Mutating an antibody Fv against an ArnR1-like winged helix-turn-helix protein

The target is an ArnR1-like winged helix-turn-helix domain-containing protein from Archaeoglobales, possibly just one domain of it: MPKKEKKSVLDYLDSYALQIMKPLKNGETTYSDLMIKSKLVRSNFNKRLGELLKLKLVRVAYSESKRRPFYSLTPAGKRILELLEEIERVYSEQVGELVNKQ

The starting Fv, numbered sequentially along each chain, is: VH: EVQLVQSGGGLVQPGRSLRLSCTASGFTFSSYAMSWVRQAPGKGLEWVGFIRSKADSYTTEYAASVKGRFTISRDDSKSIAYLQMNSLKTEDTAVYYCTRGGGQLDYWGQGTLVTVSS VL: DVVMTQSPLSLPVTPGEPASISCRSSQSLLLDDGANILDWYLQKPGQSPQLLIYLENNQASGVPDRFSGSGSGTDFTLKISRVEAEDVGVYYCMQNLEDSPPTFGPGTKVDIK

Structure prediction before any mutation:
Amino acid sequence: MPKKEKKSVLDYLDSYALQIMKPLKNGETTYSDLMIKSKLVRSNFNKRLGELLKLKLVRVAYSESKRRPFYSLTPAGKRILELLEEIERVYSEQVGELVNKQ
Amino acid sequence: EVQLVQSGGGLVQPGRSLRLSCTASGFTFSSYAMSWVRQAPGKGLEWVGFIRSKADSYTTEYAASVKGRFTISRDDSKSIAYLQMNSLKTEDTAVYYCTRGGGQLDYWGQGTLVTVSS
Amino acid sequence: DVVMTQSPLSLPVTPGEPASISCRSSQSLLLDDGANILDWYLQKPGQSPQLLIYLENNQASGVPDRFSGSGSGTDFTLKISRVEAEDVGVYYCMQNLEDSPPTFGPGTKVDIK
């Protein structure tokens, strides 16, 4: 019988995921503002946002006073973002910046 | 715990006015839009209108069936939403619900019956 | 205004079995960002309505996992995986597009056979 491979959440937590999660650190935002702040092209943004929603690291809901969808980090998403940022900090302090051009 | 407790209502003649109140507790009232939804006896739900929070300048929207006759207001210091119903018609006979939010209507009051009859 | 329809209007059920309710809109409820602006409410006998599902497939707080929403555009479904006695009541879908007044479907009455 073929065995089903189990995917890890780490398979979905790359730099593109981080580009979406970081702008949500300070609160909820609209789809359009999130895409702009992520600096991802639409197709890549839609794919990664969809994965984060499915993983329940990002959620979408109506805002408290408006009738439009807003995106925010879940409690798990906030915690995971903190850990991802800590990984980047430790690497920078112990080893140095990856390709640091710009 | 979130609670919405309604008051007002009753029997009135066509052409008269009535004001419904919705007293909120258990959440930051001033941050939320507040909506009104009604249900005629034996019928479905009909959205009446809503009022946005202070951050959205307290703007209001109304269903066409009540626009110009009904006014939604709020008093954030008392955590009360109001529905002022003027020029009432027999078609306005319904149970009136206040509900929290403008999008997802996640908490509802107990409902208040308004009967408009000669 | 966006017209909402539901089928069936009456749905007799047997506890322990699945149930499914259809909702259709006269206009697409799908925004450019992929969100479907469609919510589901339950009104149990003698009670105020309660939110079940918002934005097509998101469960409201405290709603059991047996309730799920699906669909897109103009065609939506609410499913109850295993009906319980407390699930009786009238189920309403509602569209909430920002540019128009919200409108409810006519309701689907779910009753025990």

Every structure and binding outcome here is a prediction, with no experimental measurement behind it.

1. Following VL E98D, the Fv is predicted to bind the target far more weakly. Glu98 in CDR-L3 only grazes target Arg67 and Arg68, and the mutant has no reliable pose. Aspartate keeps the charge but is one carbon shorter, so reach may matter beside these arginines. The starting design remains the working design.

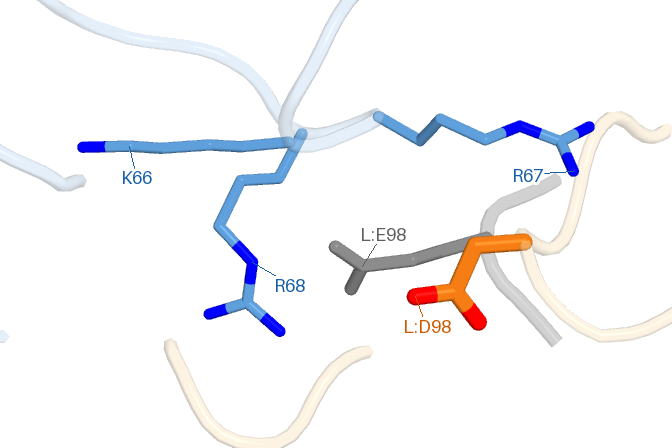
VL E98D near target Lys66, Arg67 and Arg68, with the old side chain gray, the new one orange and target residues blue. Throughout, dashed lines are the polar contacts of just the one model drawn; the text counts only contacts that most of the models share.

2. The VL L38V, VL S100Y mutant looks like a much worse binder in the prediction and is dropped. Leu38 in CDR-L1 brushes target Tyr62, while Ser100 in CDR-L3 makes a backbone hydrogen bond to target Arg67. Either mutation could reshape its loop, but without a dependable pose the cause stays open.

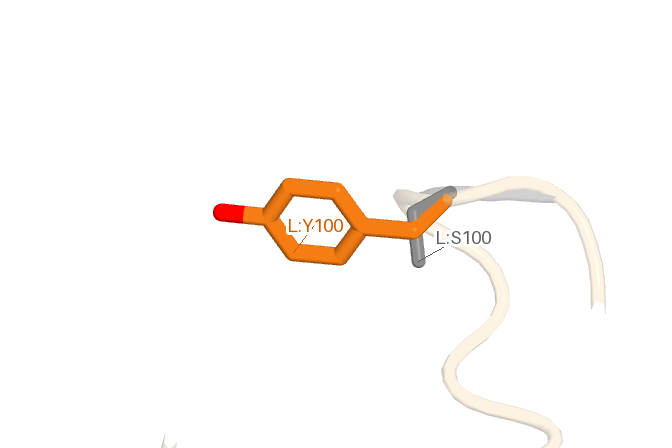
VL S100Y laid onto the earlier pose, with no target residue close enough to draw.

3. Carrying VH S31R and VL I37V, the Fv forms a stronger predicted interaction and becomes the working design. VH Arg31 in CDR-H1, like the serine before it, only skims target Glu64 and Ser65. The smaller VL Val37 in CDR-L1 keeps its packing on target Tyr62 but loses Pro69, and VL Asn96 stops packing on target Arg67. These contacts do not explain the gain. Attraction between the new arginine and Glu64 might help, but neither mutation is tested alone.

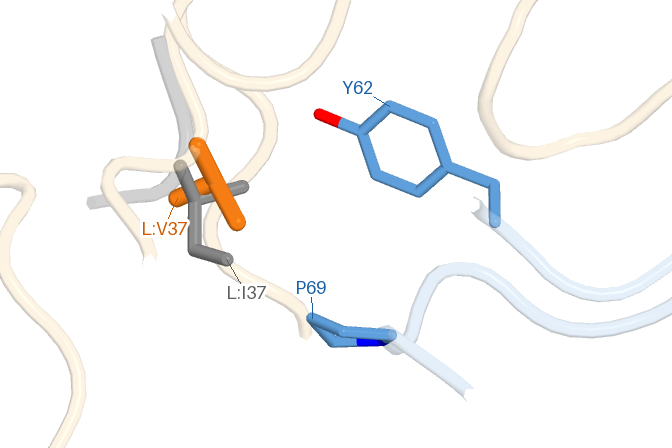
VL I37V beside target Tyr62 and Pro69.

4. With VL D33Y, predicted binding stays about where it is. Asp33 in CDR-L1 packs against target Tyr31. Tyrosine keeps that contact, reaches target Asn46 and Gly50 on a helix, and adds a backbone hydrogen bond to target Tyr71. A wider footprint brings no clear benefit here, and the working design keeps aspartate.

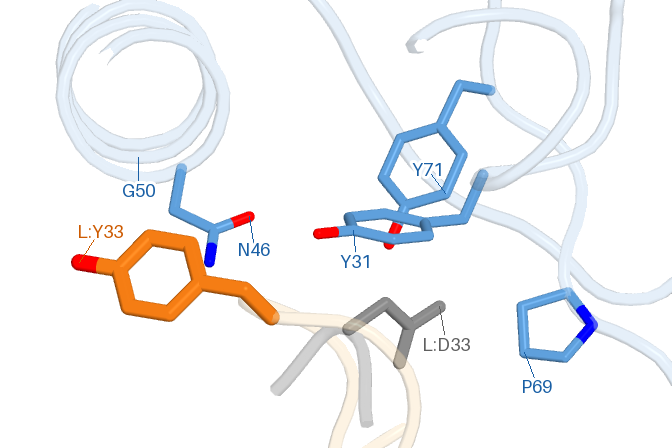
VL D33Y among target Tyr31, Asn46, Gly50, Pro69 and Tyr71.

5. Upon VL L55Y, the complex is expected to form far less readily, and no credible pose emerges. Leu55 in CDR-L2 rests on target Val60, Ala61, Tyr62 and Pro69, a largely nonpolar strand surface. A long, rigid ring probably fits poorly where leucine already lies snugly, so leucine stays.

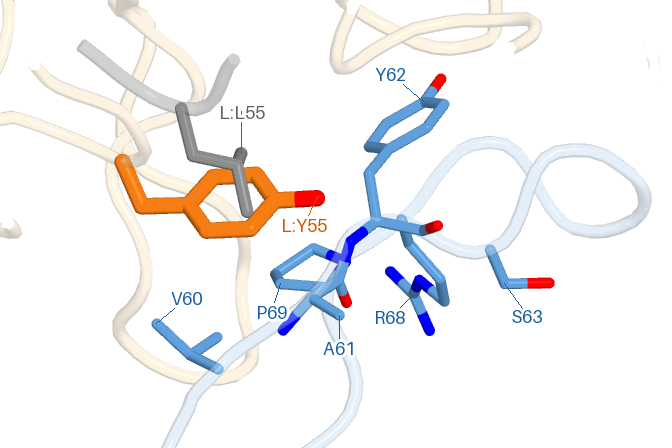
VL L55Y with target Val60, Ala61, Tyr62 and Pro69.

6. Predicted binding strength for the VH Y32D, VH D56E mutant is far below that of the working design, so it is discarded. Tyr32 in CDR-H1 packs on and hydrogen-bonds to target Glu64. Asp56 in CDR-H2 hydrogen-bonds to target Ser65 and forms a salt bridge with Lys66. The mutant cannot be placed with confidence. Aspartate at 32 may repel Glu64, and the longer glutamate at 56 may overshoot its partners.

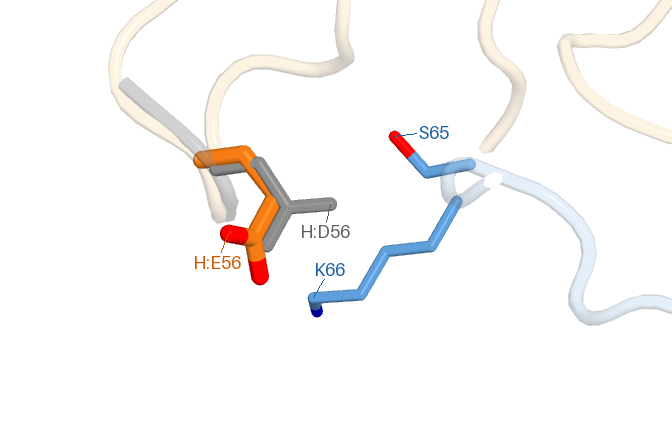
VH D56E laid onto the earlier pose, near target Ser65 and Lys66.

7. Following VL L55Q and VL N58S, both in CDR-L2, the Fv is predicted to bind much more weakly and has no settled pose. Asn58 only brushes target Val60, whereas glutamine replaces the well-packed Leu55 with a polar amide. Together with L55Y, this suggests that position 55 needs both leucine's shape and its nonpolar character, although N58S may share the blame. Neither is kept.

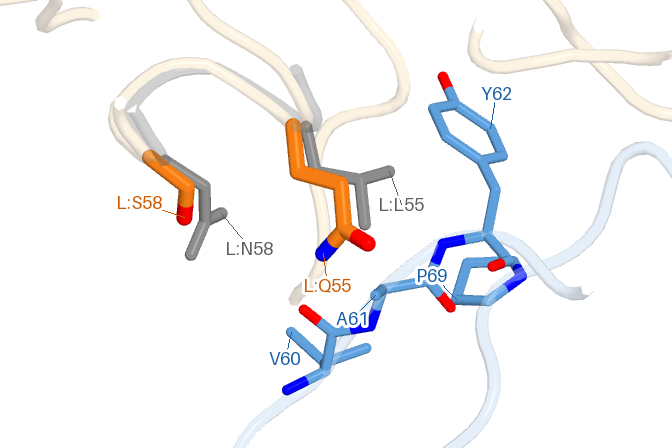
VL L55Q and N58S laid onto the earlier pose, with target Val60, Ala61, Tyr62 and Pro69.

8. The VL D33Y, VL A35V mutant looks like a better binder in the prediction and becomes the working design. In CDR-L1, Tyr33 now packs on target Tyr71 as well as Tyr31, and Val35 packs on target Pro69, which alanine hardly reaches. Since D33Y alone makes little difference, the valine probably tips the balance, by its own nonpolar contact or by cooperating with the tyrosine.

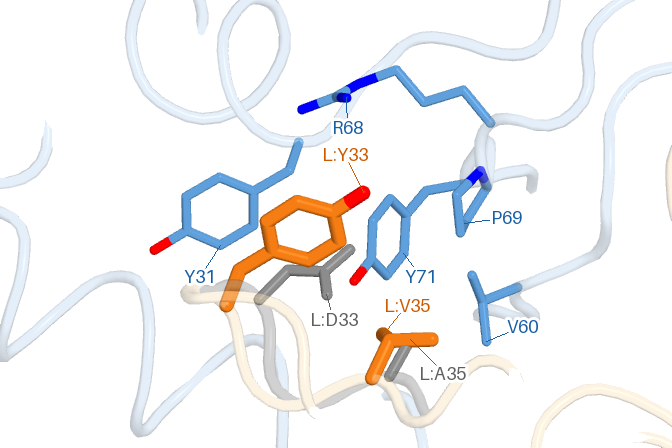
VL D33Y and A35V near target Tyr31, Val60, Pro69 and Tyr71.

9. Carrying VL G34I, the Fv makes a stronger modelled interaction, and the mutation joins the working design. Gly34 in CDR-L1 has no lasting contact, whereas isoleucine packs on target Tyr31 and Asn46, both in helices. Its neighbours adjust: VL Asp32 gains target Tyr31, VL Tyr33 trades target Tyr71 for Arg42, and VL Val35 eases off target Pro69. The branched, nonpolar side chain seems to cover surface that glycine leaves bare.

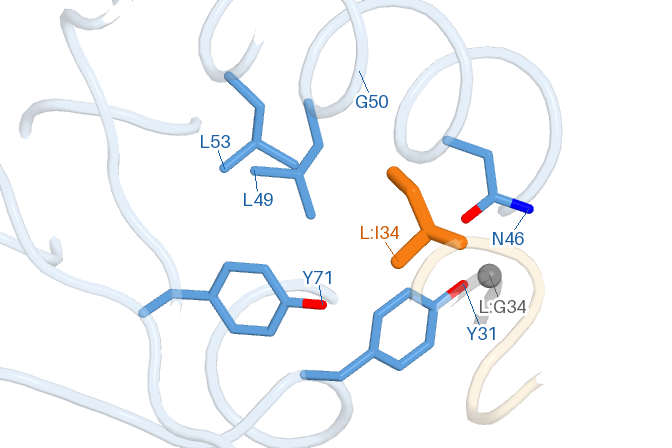
VL G34I facing target Tyr31, Asn46, Leu49, Gly50, Leu53 and Tyr71.

10. With VL I34R and VL L97W, predicted binding goes down, and the pair is rejected. Arg34 holds no steady contact in place of isoleucine's packing. VL Tyr33 also loses target Arg42, though VL Val35 regains target Pro69. Trp97 in CDR-L3 keeps leucine's backbone hydrogen bond to target Arg67. Lost nonpolar packing at 34 is the likelier cause, but the tryptophan may contribute.

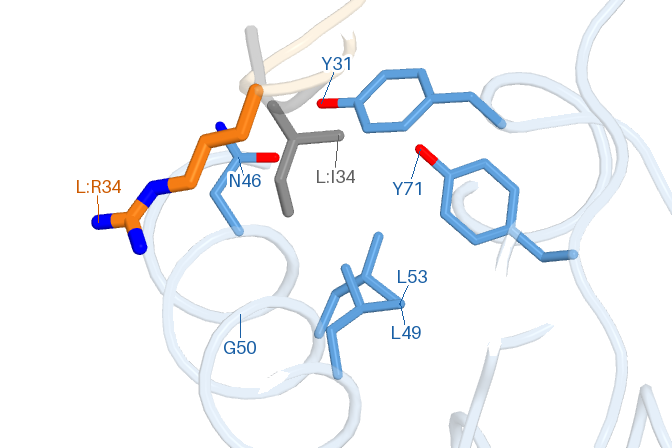
VL I34R with target Tyr31, Asn46, Leu49, Gly50, Leu53 and Tyr71.

11. Upon VH A33V and VL L97Y, the complex is expected to form less readily. VH Val33 in CDR-H1 retains alanine's backbone hydrogen bond to target Glu64 and its packing on Ser65, while VL Tyr97 retains the backbone bond to target Arg67. However, VH Ser53 and Asp56 lose their hydrogen bonds to Ser65, even as VL Asp32 gains a salt bridge with target Arg68. Valine may nudge Ser65 away, though a large ring at 97 also features in mutant 10. The working design stands.

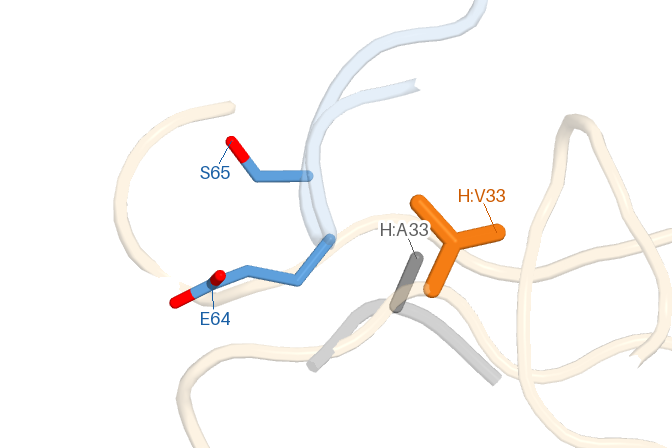
VH A33V beside target Glu64 and Ser65.

12. Predicted binding strength for the VH Q104M, VL I34F mutant is roughly level with the working design, which is retained. VL Phe34 extends isoleucine's contacts to target Leu49, Gly50 and Leu53. VH Met104 in CDR-H3 still packs on target Tyr62 but lacks glutamine's hydrogen bond to its backbone. VL Tyr54 shifts from target Ala61 to Tyr62, which VL Asn96 stops packing against. Extra packing and a lost bond may cancel, or both may matter little.

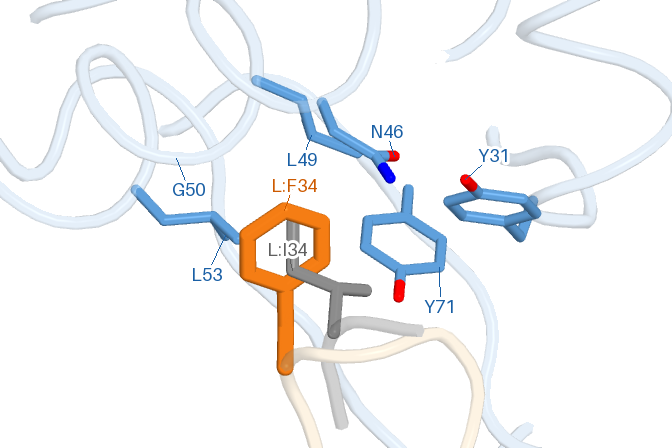
VL I34F against target Tyr31, Asn46, Leu49, Gly50, Leu53 and Tyr71.

13. Following VH G102Q and VL D32W, the Fv is predicted to bind far more weakly, and both are dropped. VH Gly102 in CDR-H3 lies at the edge of target Arg67, and VL Asp32 in CDR-L1 packs on target Tyr31. Both mutations add considerable bulk, so crowding is plausible, but there is no trustworthy pose to confirm it.

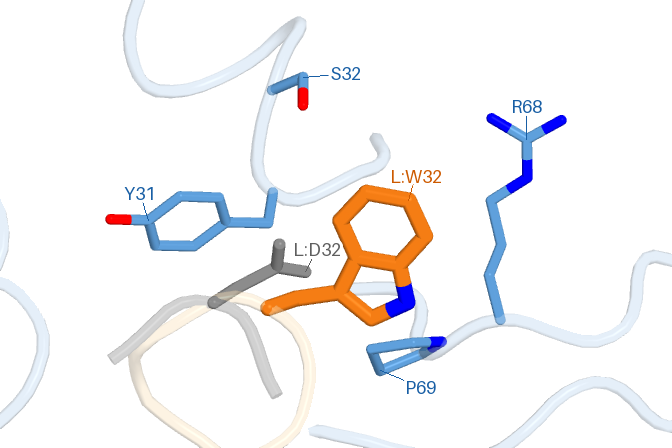
VL D32W near target Tyr31, Ser32, Arg68 and Pro69.

14. The VL P101M, VL P102A mutant looks neither better nor worse in the prediction and is not adopted. In CDR-L3, position 101 only grazes target Arg67 with either side chain, while Ala102 gives up proline's packing on it. VL Asn96 picks up packing on Arg67, and VL Val35 and Tyr54 gain target Pro69 and Tyr62, respectively. These gains may compensate for the missing proline ring.

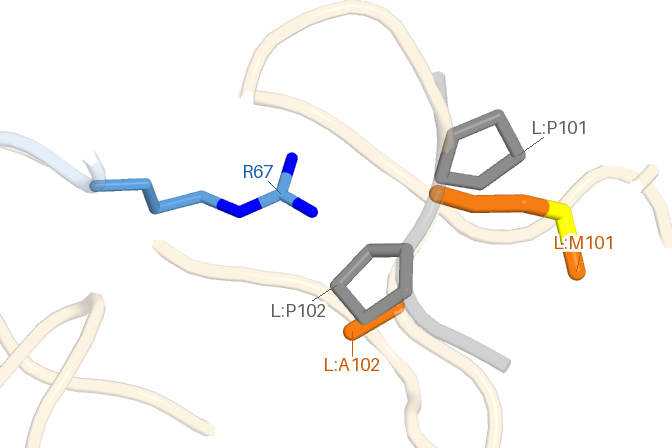
VL P101M and P102A beside target Arg67.

15. Carrying VL V35D and VL N58M, the Fv forms a far weaker predicted interaction, with no convincing pose. Val35 lies loosely by target Val60, Pro69 and Tyr71, and Asn58 skirts Val60. A carboxylate would be costly to bury on this largely nonpolar patch. However, position 58 also changes in mutant 7, so asparagine may matter more than its light contact suggests. Both residues stay as they are.

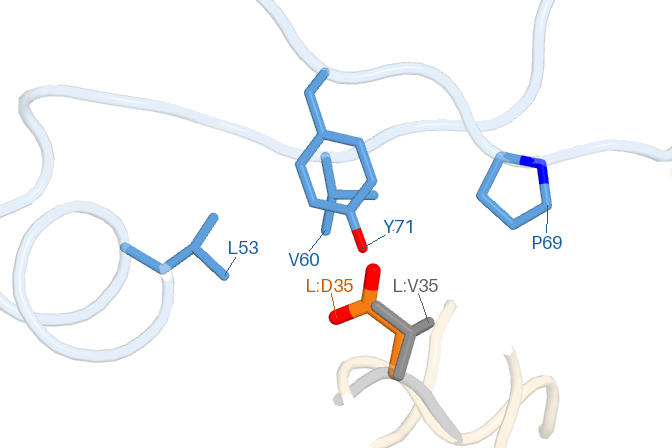
VL V35D laid onto the earlier pose, near target Leu53, Val60, Pro69 and Tyr71.

16. With VH G101S, predicted binding falls sharply, so glycine stays. Either residue at this CDR-H3 position barely meets target Glu64, but the effects spread. VH Ser53 loses its hydrogen bonds to target Ser65, VH Gln104 loses its bond to the target Tyr62 backbone, and VH Arg52 comes close to the like-charged target Arg67. A new hydrogen bond from VL Asp32 to target Tyr71 does not compensate. Glycine probably permits a loop shape or close approach that even serine disturbs.

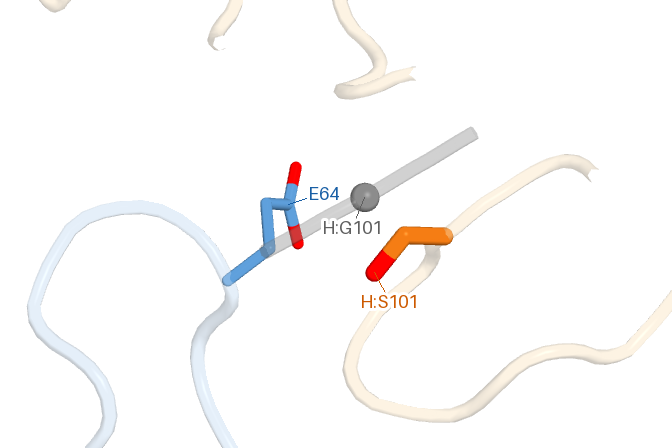
VH G101S near target Glu64.

17. Upon VH G103T and VL S100D, the complex is expected to form less readily, and the pair is set aside. VH Thr103 in CDR-H3 packs on target Tyr62 and Arg67, which glycine only skims, and VL Asp100 keeps serine's backbone bond to Arg67. Yet the hydrogen bonds from VH Gln104 to Tyr62 and from VL Asn96 to Arg67 disappear, as does VL Val37's packing on Tyr62. Threonine may be displacing better contacts, though its effect cannot be separated from the aspartate's.

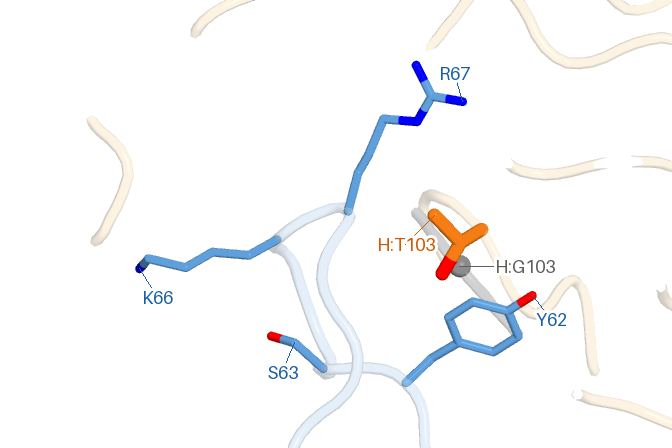
VH G103T among target Tyr62, Ser63, Lys66 and Arg67.

The best design overall is mutant 9, which carries VH S31R and VL D33Y, G34I, A35V and I37V. Its modelled interface is confident, and it is predicted to bind far better than the starting Fv.

Its sequence is: VH: EVQLVQSGGGLVQPGRSLRLSCTASGFTFSRYAMSWVRQAPGKGLEWVGFIRSKADSYTTEYAASVKGRFTISRDDSKSIAYLQMNSLKTEDTAVYYCTRGGGQLDYWGQGTLVTVSS VL: DVVMTQSPLSLPVTPGEPASISCRSSQSLLLDYIVNVLDWYLQKPGQSPQLLIYLENNQASGVPDRFSGSGSGTDFTLKISRVEAEDVGVYYCMQNLEDSPPTFGPGTKVDIK

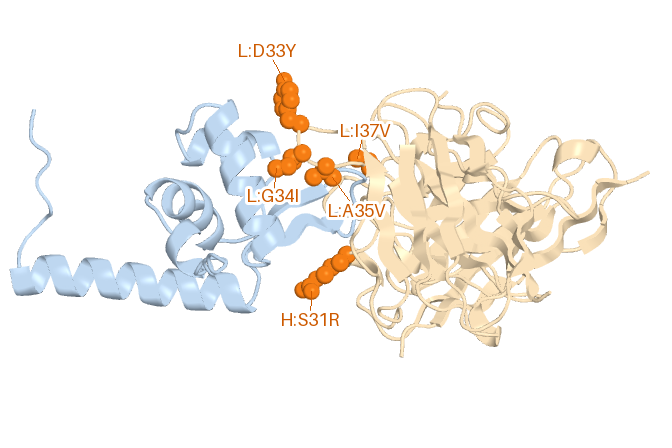
The whole final complex, with the target pale blue, the Fv pale orange and side chains that differ from the start as orange spheres.

Along the target loop from Glu64 to Arg68, the predictions favor precisely placed polar partners. VH Arg31 and Tyr32 pack on Glu64, the small VH Ala33 bonds to its backbone, and VH Ser53 and Asp56 hold Ser65. The acidic VH Asp56, VH Glu61 and VL Glu98 pair with Lys66, Arg67 and Arg68, respectively. Arg67 also packs against VH Phe50 and takes hydrogen bonds from VL Asn96 and the CDR-L3 backbone.

On the target's strands, they favor aliphatic side chains of moderate size, above all VL Leu55, with VL Leu31, Val35 and Val37 nearby, while VL Asp39 and VH Gln104 hydrogen-bond to Tyr62. By the target's helices, around Tyr31, Arg42 and Asn46, they favor nonpolar bulk at VL 34, accompanied by VL Tyr33.

The predictions disfavor replacing VL Leu55, shortening VL Glu98 or adding a side chain at VH Gly101. Less certainly, since these mutations come in pairs, they disfavor charge at VL 34 or 35, an acid facing target Glu64, large rings at VL 32, 97 or 100, and extra bulk at VH 33, 102 or 103. New contacts seem to pay only when the hydrogen bonds to target Tyr62, Ser65 and Arg67 survive.